The target is a branched-chain amino acid aminotransferase from Campylobacterales.

Target sequence: MLLETIRCENGEADNLIYHQRRMEYSLEKLGWNAIYDLESIIIPPKSGLYRCRFLYDANHYAIEFHPYVPKKISSLRLIQADTLEYSLKSADRESLNALFAQRGSSDDVLIVKNNLLCDTTIANIALLIDNQWLTPSTPLLEGTIRARLLDEGFLNTAFLTPKDIEKAAKIAIMNAMVGFVEVENGIIS

Starting minibinder: FRIYQDPKNGMVVLKFEADGKVYFLVYEEGEFYLFDKEELKEFAKERGLLSPVLKDFMKDETDENFI

Co-folded model of the target and the binder:
């Protein structure tokens, strides 16, 4: 089972074309023949801010709207996870939850595989280096906001190591709910 | 609100809470039913409609995943 997590505000679903594209890629990758049109099936509440949880498999889907209270991420802990496998947006998050539990006093972890920066448990990341926003070229998940910002030319990809954090003037996270936001306190390793 | 759909069979399930208890309003083959979790589970099992997606939909907790 796979997920799409969609920001919905005042009756509107944000970035739906990117969610549709990622879902279609995932359906094709798994050989699933279902056709789901998110624009026609996602009808958000007319007022308020919601996290839309779209759960699907080859034959069925479920849609949940949860009131969303924004959560600030101010700190990240580096964690090595070379054996982590999480290539599609699976509903099974046990491996990510296990890494999240190791965050200590930080708000989340920043996952490192084979000396390359990947994602947090809930977000893609970017580093501001030489006045360019750089995002890992090998994320765990290709986020919808990441995809949009790459298309718009706001981000470029790079092979980023933990040592490259020292070169960064700023660090940001991005996901469907928060968009693109700078991390004020930086990364604690 | 929370909604489950089976596009092949046309079953629709609405999940809601009233007085601290979770209920499921089911539309199936032109009929409406009001179930608790166990009643829905038995109903769906008897009709071959208990999908992995429906099982997850009936859970009390959901995973957070924002990427």
């Amino acid at each position: 089972m796979l997920l799409e997590t969609i920001r919905c505000e005042n009756g509107e679903a944000d970035n739906l074309i990117y969610h549709q594209r990622r879902m279609e890629y995932s359906l094709e990758k798994l050989g699933w023949n279902a056709i789901y049109d998110l624009e026609s099936i996602i009808i958000p509440p007319k007022s308020g801010l919601y996290r839309c949880r779209f759960l699907y498999d080859a034959n069925h889907y479920a849609i949940e709207f949860h009131p969303y209270v924004p959560k600030k991420i101010s700190s990240l802990r580096l964690i090595q996870a070379d054996t982590l496998e999480y290539s599609l947006k699976s509903a099974d998050r046990e491996s990510l939850n296990a890494l999240f539990a190791q965050r200590g006093s930080s708000d989340d972890v920043l996952i490192v595989k084979n000396n390359l920066l990947c994602d947090t448990t809930i977000a893609n990341i970017a580093l501001l280096i030489d006045n360019q926003w750089l995002t890992p070229s090998t994320p765990l998940l290709e986020g919808t906001i990441r995809a949009r910002l790459l298309d718009e030319g706001f981000l470029n990809t790079a092979f980023l190591t933990p040592k490259d954090i020292e070169k960064a003037a700023k660090i940001a996270i991005m996901n469907a709910m928060v968009g693109f936001v700078e991390v004020e306190n930086g990364i604690i390793s | 609100f929370r909604i489950y759909q089976d596009p092949k069979n046309g079953m629709v399930v609405l999940k809601f809470e009233a007085d601290g208890k979770v209920y499921f309003l089911v539309y199936e083959e032109g009929e409406f039913y009001l179930f608790d979790k166990e009643e829905l589970k038995e109903f769906a099992k008897e009709r071959g409609l208990l999908s992995p997606v429906l099982k997850d939909f009936m859970k009390d907790e959901t995973d957070e995943n924002f990427i």

None of these binders has been made or tested; all structures and binding effects are computed predictions.

## Trial 1: F57H and E64W

The parent, meaning the best design so far, is at first the starting minibinder. F57H replaces a helical phenylalanine resting on target Ala62, and E64W a loop glutamate grazing target Arg51. The predicted interaction with the target suffers. The variant cannot be placed reliably, so its contacts offer no explanation, and neither mutation can be blamed alone.

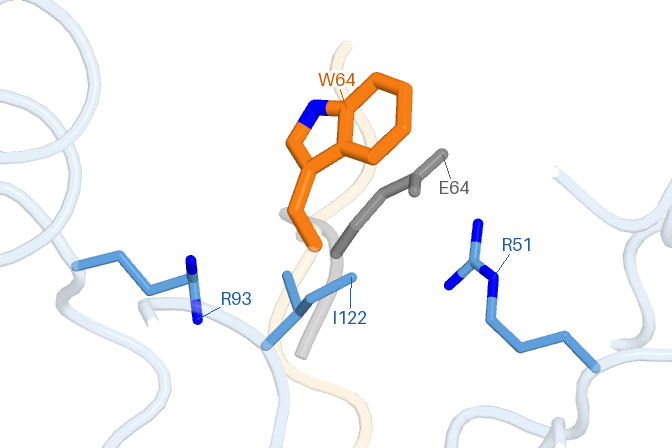
E64W near target Arg51, Arg93 and Ile122, with the old side chain gray, the new one orange and target residues blue. In every panel, a dashed line is a polar contact in that particular model; only those that persist from model to model count as bonds in the text.

## Trial 2: F66D

F66D puts a carboxylate in place of a loop phenylalanine lying against target Arg51. Judged against the parent, the variant's modelled hold is neither firmer nor looser. Asp66 only brushes target Arg51 and Arg93. Attraction to these arginines may roughly repay the loss of the ring's packing.

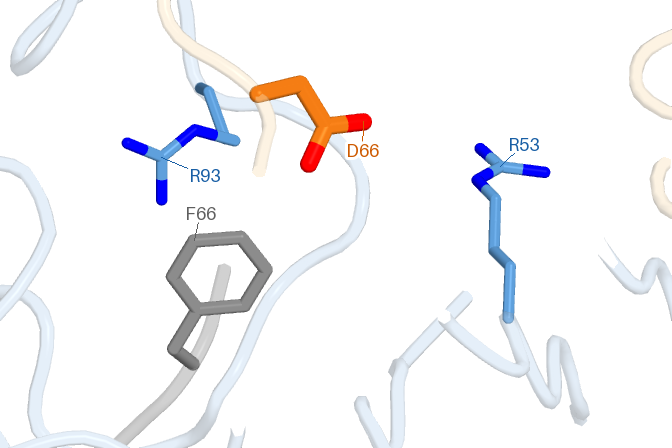
F66D near target Arg53 and Arg93, with the old binder laid onto the new pose.

## Trial 3: D63Y

D63Y replaces a loop aspartate that scarcely reaches target Arg51. The mutation leaves the predicted hold about as it was. Tyr63 merely skims target Arg51 and Arg53, which suggests that neither side chain engages enough surface to matter.

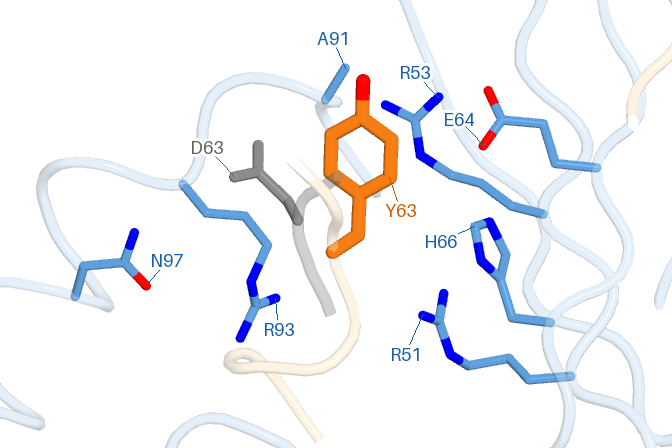
D63Y among target residues including Arg51, Arg53 and Arg93.

## Trial 4: K8H and F57I

K8H changes a loop lysine that touches and hydrogen-bonds to target Asn59, while F57I removes the ring beside target Ala62. The computed interaction suffers, and no dependable bound arrangement emerges. Histidine has less reach than lysine, and isoleucine lacks phenylalanine's flat face; either difference could be responsible.

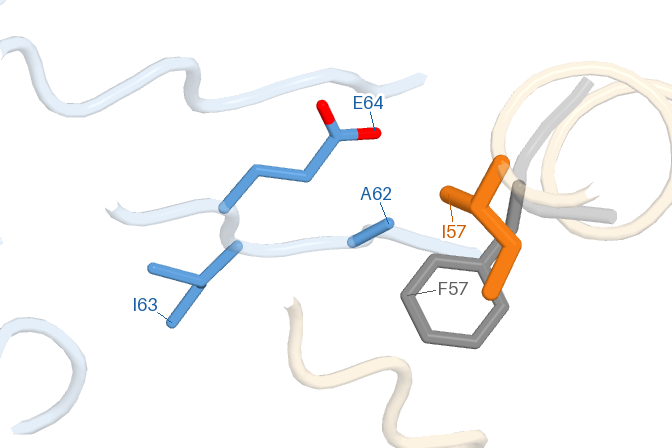
F57I beside target Ala62, Ile63 and Glu64.

## Trial 5: D56P and F57Y

D56P and F57Y alter neighbours in the binder's second helix. Asp56 lies against target Met1 and Leu55 and forms a salt bridge with target Arg53, though it is also near the like charge of target Glu64. Phe57 meets target Ala62. Compared with the parent, the variant's predicted hold is far looser.

Its placement is uncertain. Proline cannot keep the salt bridge and lacks the amide hydrogen used in helical hydrogen bonding, making it a plausible cause, although the added tyrosine hydroxyl may contribute.

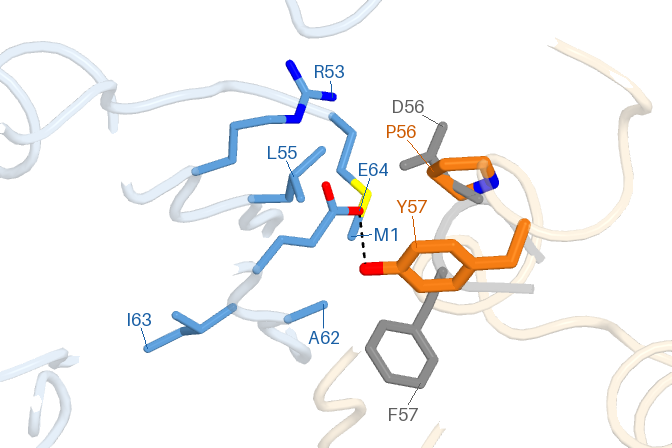
D56P and F57Y near target Met1, Arg53, Leu55, Ala62 and Glu64.

## Trial 6: D6Y and V53H

D6Y replaces an aspartate in the binder's first strand that touches target His60. V53H replaces a helical valine nestled among target Met1, Leu55, Tyr56, Asp57, His60, Tyr61 and Ala62. Together they leave the modelled hold far looser than the parent's. No trustworthy pose results. A larger, polar histidine probably fits poorly in the valine's close surroundings, but its effect cannot be separated from that of the tyrosine.

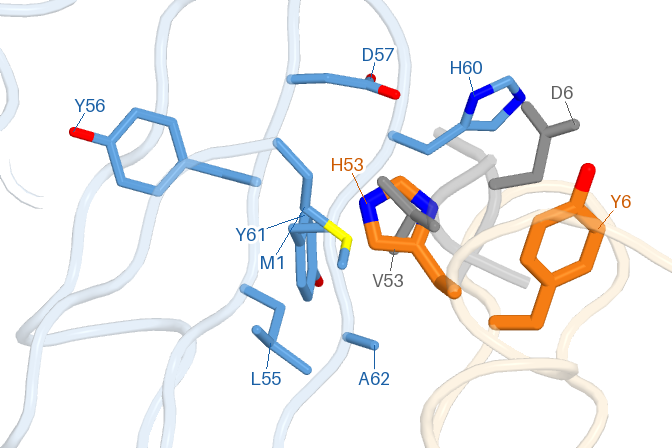
V53H and D6Y with target residues including Met1, Leu55, His60 and Tyr61.

## Trial 7: D56L and N65D

D56L removes the helical carboxylate paired with target Arg53, and N65D adds a charge where a loop asparagine lightly touches target Arg93. The predicted interaction suffers. The new contacts cannot be assigned with confidence. Leucine might suit target Met1 and Leu55, but it cannot form a salt bridge, a possible cost shared with the earlier proline. The binder's new Asp65 may also play a part.

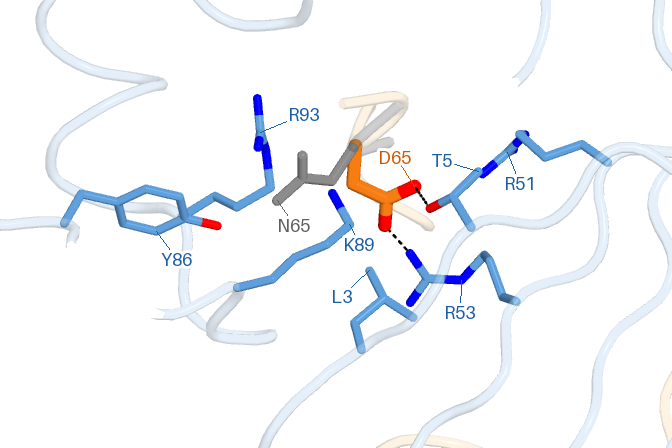
N65D amid target residues including Tyr86, Lys89 and Arg93.

## Trial 8: Q5Y and V53D

Q5Y changes a first-strand glutamine that lies against target Tyr61, pairs with its backbone and makes a further hydrogen bond to it. V53D changes the valine seated by target Met1 and Leu55. Relative to the parent, the expected hold is far looser, and the binder's position is unresolved. Stripping water from a carboxylate is costly, so this result and V53H are both consistent with a site that prefers a compact nonpolar group. Neither trial isolates position 53, however.

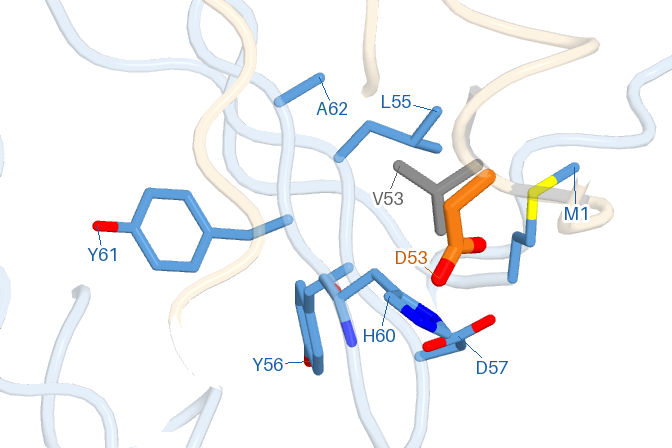
V53D laid onto the earlier design's pose, near target Met1, Leu55, Asp57 and His60.

## Trial 9: R2I and D6S

R2I and D6S both fall in the first strand, where Arg2 rests on target Glu64 and Asp6 on target His60. The pair leaves the computed hold looser than the parent's.

Ile2 contacts target Glu64 and His66, while Ser6 hardly reaches His60. Binder Phe66 gains contact with target Tyr68, but Phe1 loses its packing on target Phe65, and Gln5 its backbone hydrogen bond to target Tyr61. Poorer pairing between the binder and target strands may explain the decline.

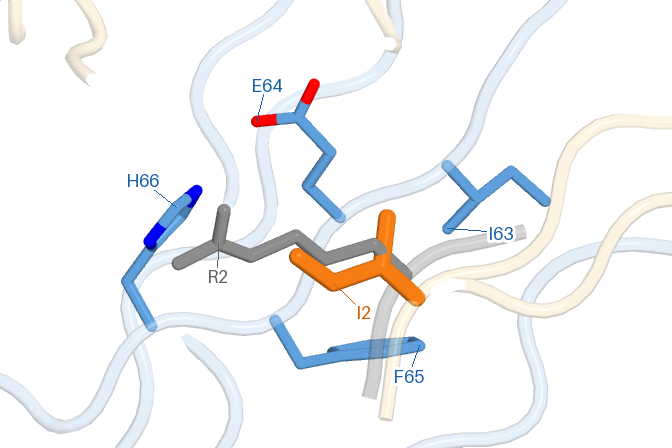
R2I beside target Ile63, Glu64, Phe65 and His66.

## Trial 10: Q5V

Q5V shortens the strand glutamine that touches and hydrogen-bonds to target Tyr61. The predicted interaction benefits greatly, and the variant becomes the parent.

Val5 gives up the glutamine's extra hydrogen bond but keeps the backbone pairing and the packing with Tyr61. Elsewhere, binder Phe66 gains target Tyr68 and Val53 loses target Ala62. Valine branches at its β-carbon and favors an extended backbone, so it probably steadies the strand while offering the tyrosine a compact nonpolar surface.

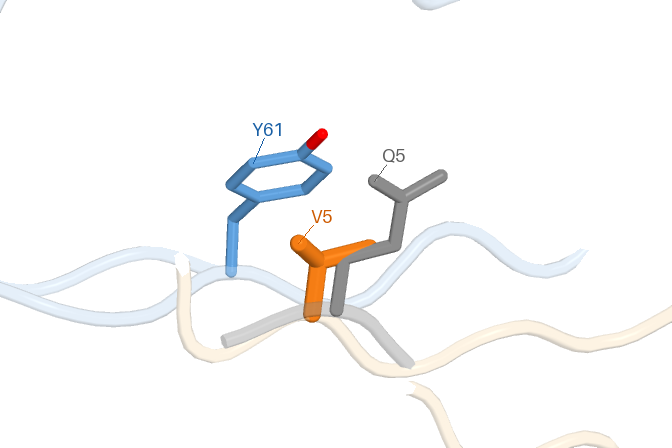
Q5V beside target Tyr61.

## Trial 11: D6G

D6G removes the strand side chain lying against target His60. Judged against the new parent, the modelled hold is looser. Gly6 only grazes target Asn59 and His60. Binder Pro7 picks up contact with His60, while Ile67 loses contact with target Asp119. Glycine's flexibility may unsettle the strand, and the diminished His60 contact, also seen with serine, suggests that the aspartate does useful work.

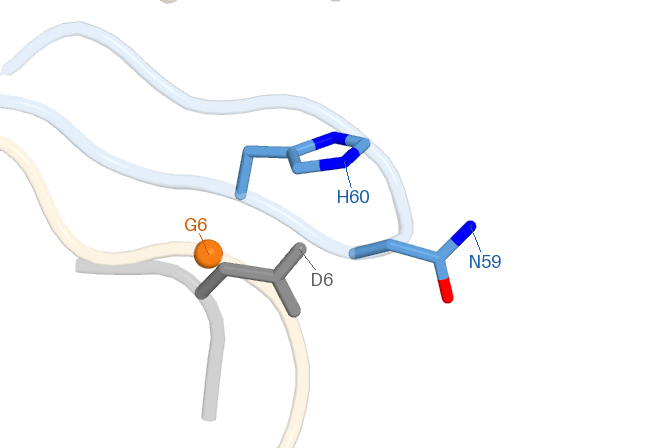
D6G beside target Asn59 and His60.

## Trial 12: I3V

I3V trims a strand isoleucine that touches target Ile63 and pairs with its backbone. The mutation leaves the predicted hold essentially unchanged, and the parent is retained. Val3 preserves both interactions, although binder Tyr4 loses contact with target Ala62. Both side chains are nonpolar and β-branched, and the extra carbon appears dispensable.

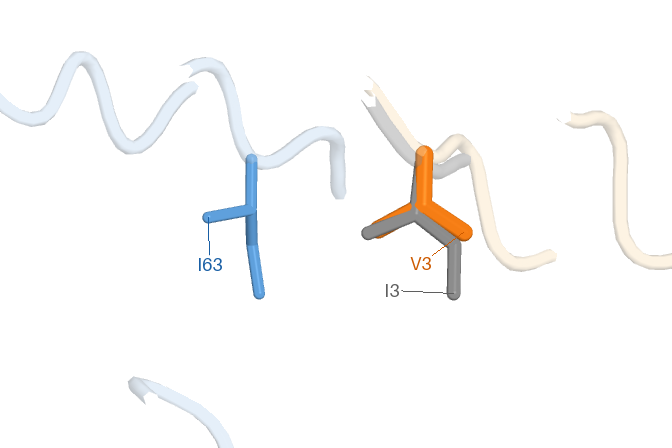
I3V beside target Ile63.

## Trial 13: K8Y and S51Q

K8Y replaces a loop lysine with no persistent target contact in this parent, and S51Q lengthens a loop serine touching target His60. The computed interaction suffers. Tyr8 finds no steady partner either, and Gln51 still meets His60, so the local contacts do not explain the result. The losses lie at the binder's ends, in backbone hydrogen bonds from Phe1 to target Phe65 and from Ile67 to target Lys89.

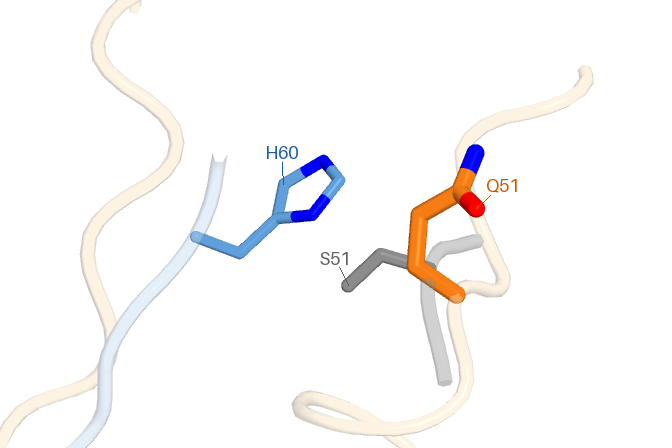
S51Q beside target His60.

## Trial 14: V5L

V5L enlarges the strand valine paired with target Tyr61. Against the parent, the variant's predicted hold is looser. Leu5 retains both the backbone hydrogen bond and the packing, but binder Asn65 loses hydrogen bonds to target Tyr86 and Lys89. Leucine branches farther from the backbone and favors strands less, which suggests that valine's advantage involves shape as well as hydrophobicity.

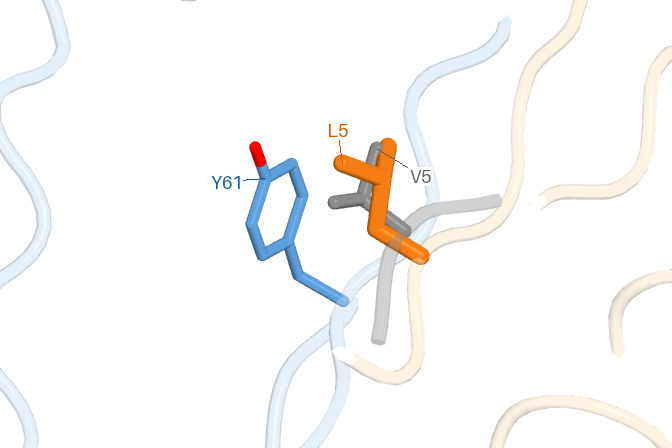
V5L beside target Tyr61.

## Trial 15: R2H and P7K

R2H replaces the strand arginine resting on target Glu64, and P7K a loop proline that just brushes target Asn59 and Tyr61. The pair leaves the modelled hold tighter than the parent's, and both mutations are carried forward.

His2 touches target Glu64 and Phe65 and hydrogen-bonds to the latter's backbone. Lys7 lies along target Tyr36 and Tyr61, hydrogen-bonds to the backbone of target Ile35, and pairs backbone to backbone with target Asn59. Binder Lys8 gains contact with Asn59, and binder Glu64 forms a salt bridge with target Arg51. In exchange, binder Phe1 lets go of target Phe65, and Tyr4 of target Ala62.

Lysine supplies a backbone amide hydrogen and a reach that proline lacks, which may extend the strand pairing. The histidine's new contacts could matter too, so neither mutation takes sole credit.

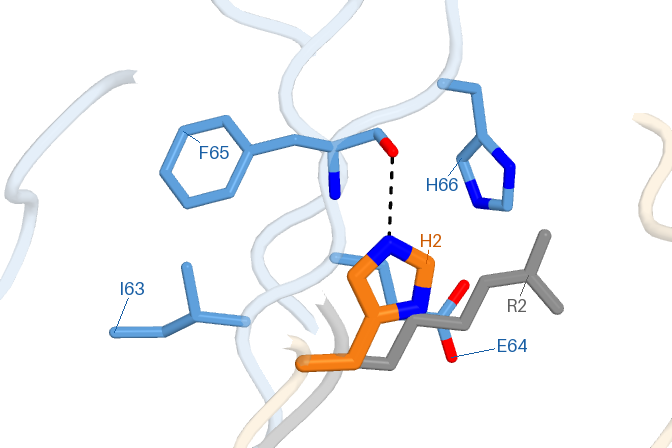
R2H beside target Ile63, Glu64, Phe65 and His66.

## What the target favors

The best design overall carries R2H, Q5V and P7K, and is predicted to bind far better than the start.

Final sequence: FHIYVDKKNGMVVLKFEADGKVYFLVYEEGEFYLFDKEELKEFAKERGLLSPVLKDFMKDETDENFI

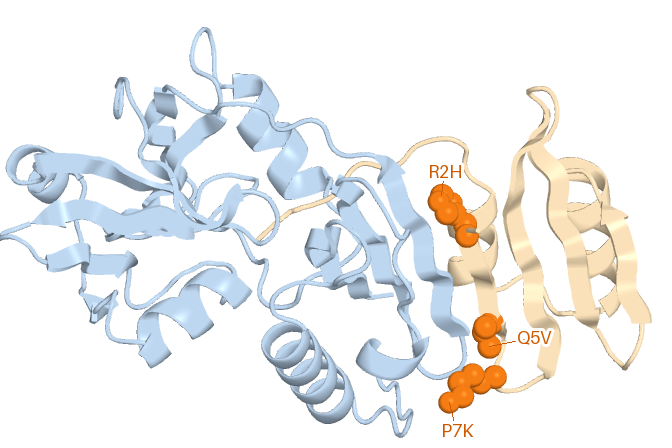
The final complex, with the target pale blue, the binder pale orange and side chains that differ from the start as orange spheres.

The predictions favor a binder strand whose backbone pairs with target Tyr61 and Ile63. Valine is the best residue tried at binder position 5, and either isoleucine or valine serves at position 3. Asp6 is worth keeping against target His60. His2 and Lys7, favored as a pair, add hydrogen bonds at either end of the strand.

In the binder's second helix, the models favor compact, nonpolar Val53 by target Met1 and Leu55, acidic Asp56 by target Arg53, and aromatic Phe57 by target Ala62, although this evidence comes entirely from double mutations. The binder's tail adds salt bridges from Glu64 to target Arg51 and Arg53, along with backbone hydrogen bonds and packing from Asn65 through Ile67. It tolerates D63Y or F66D in the starting design.

The predictions argue against leucine at position 5 and glycine at position 6. With less certain attribution, they also disfavor polar or charged groups at position 53, proline or loss of charge at position 56, and replacement of Phe57.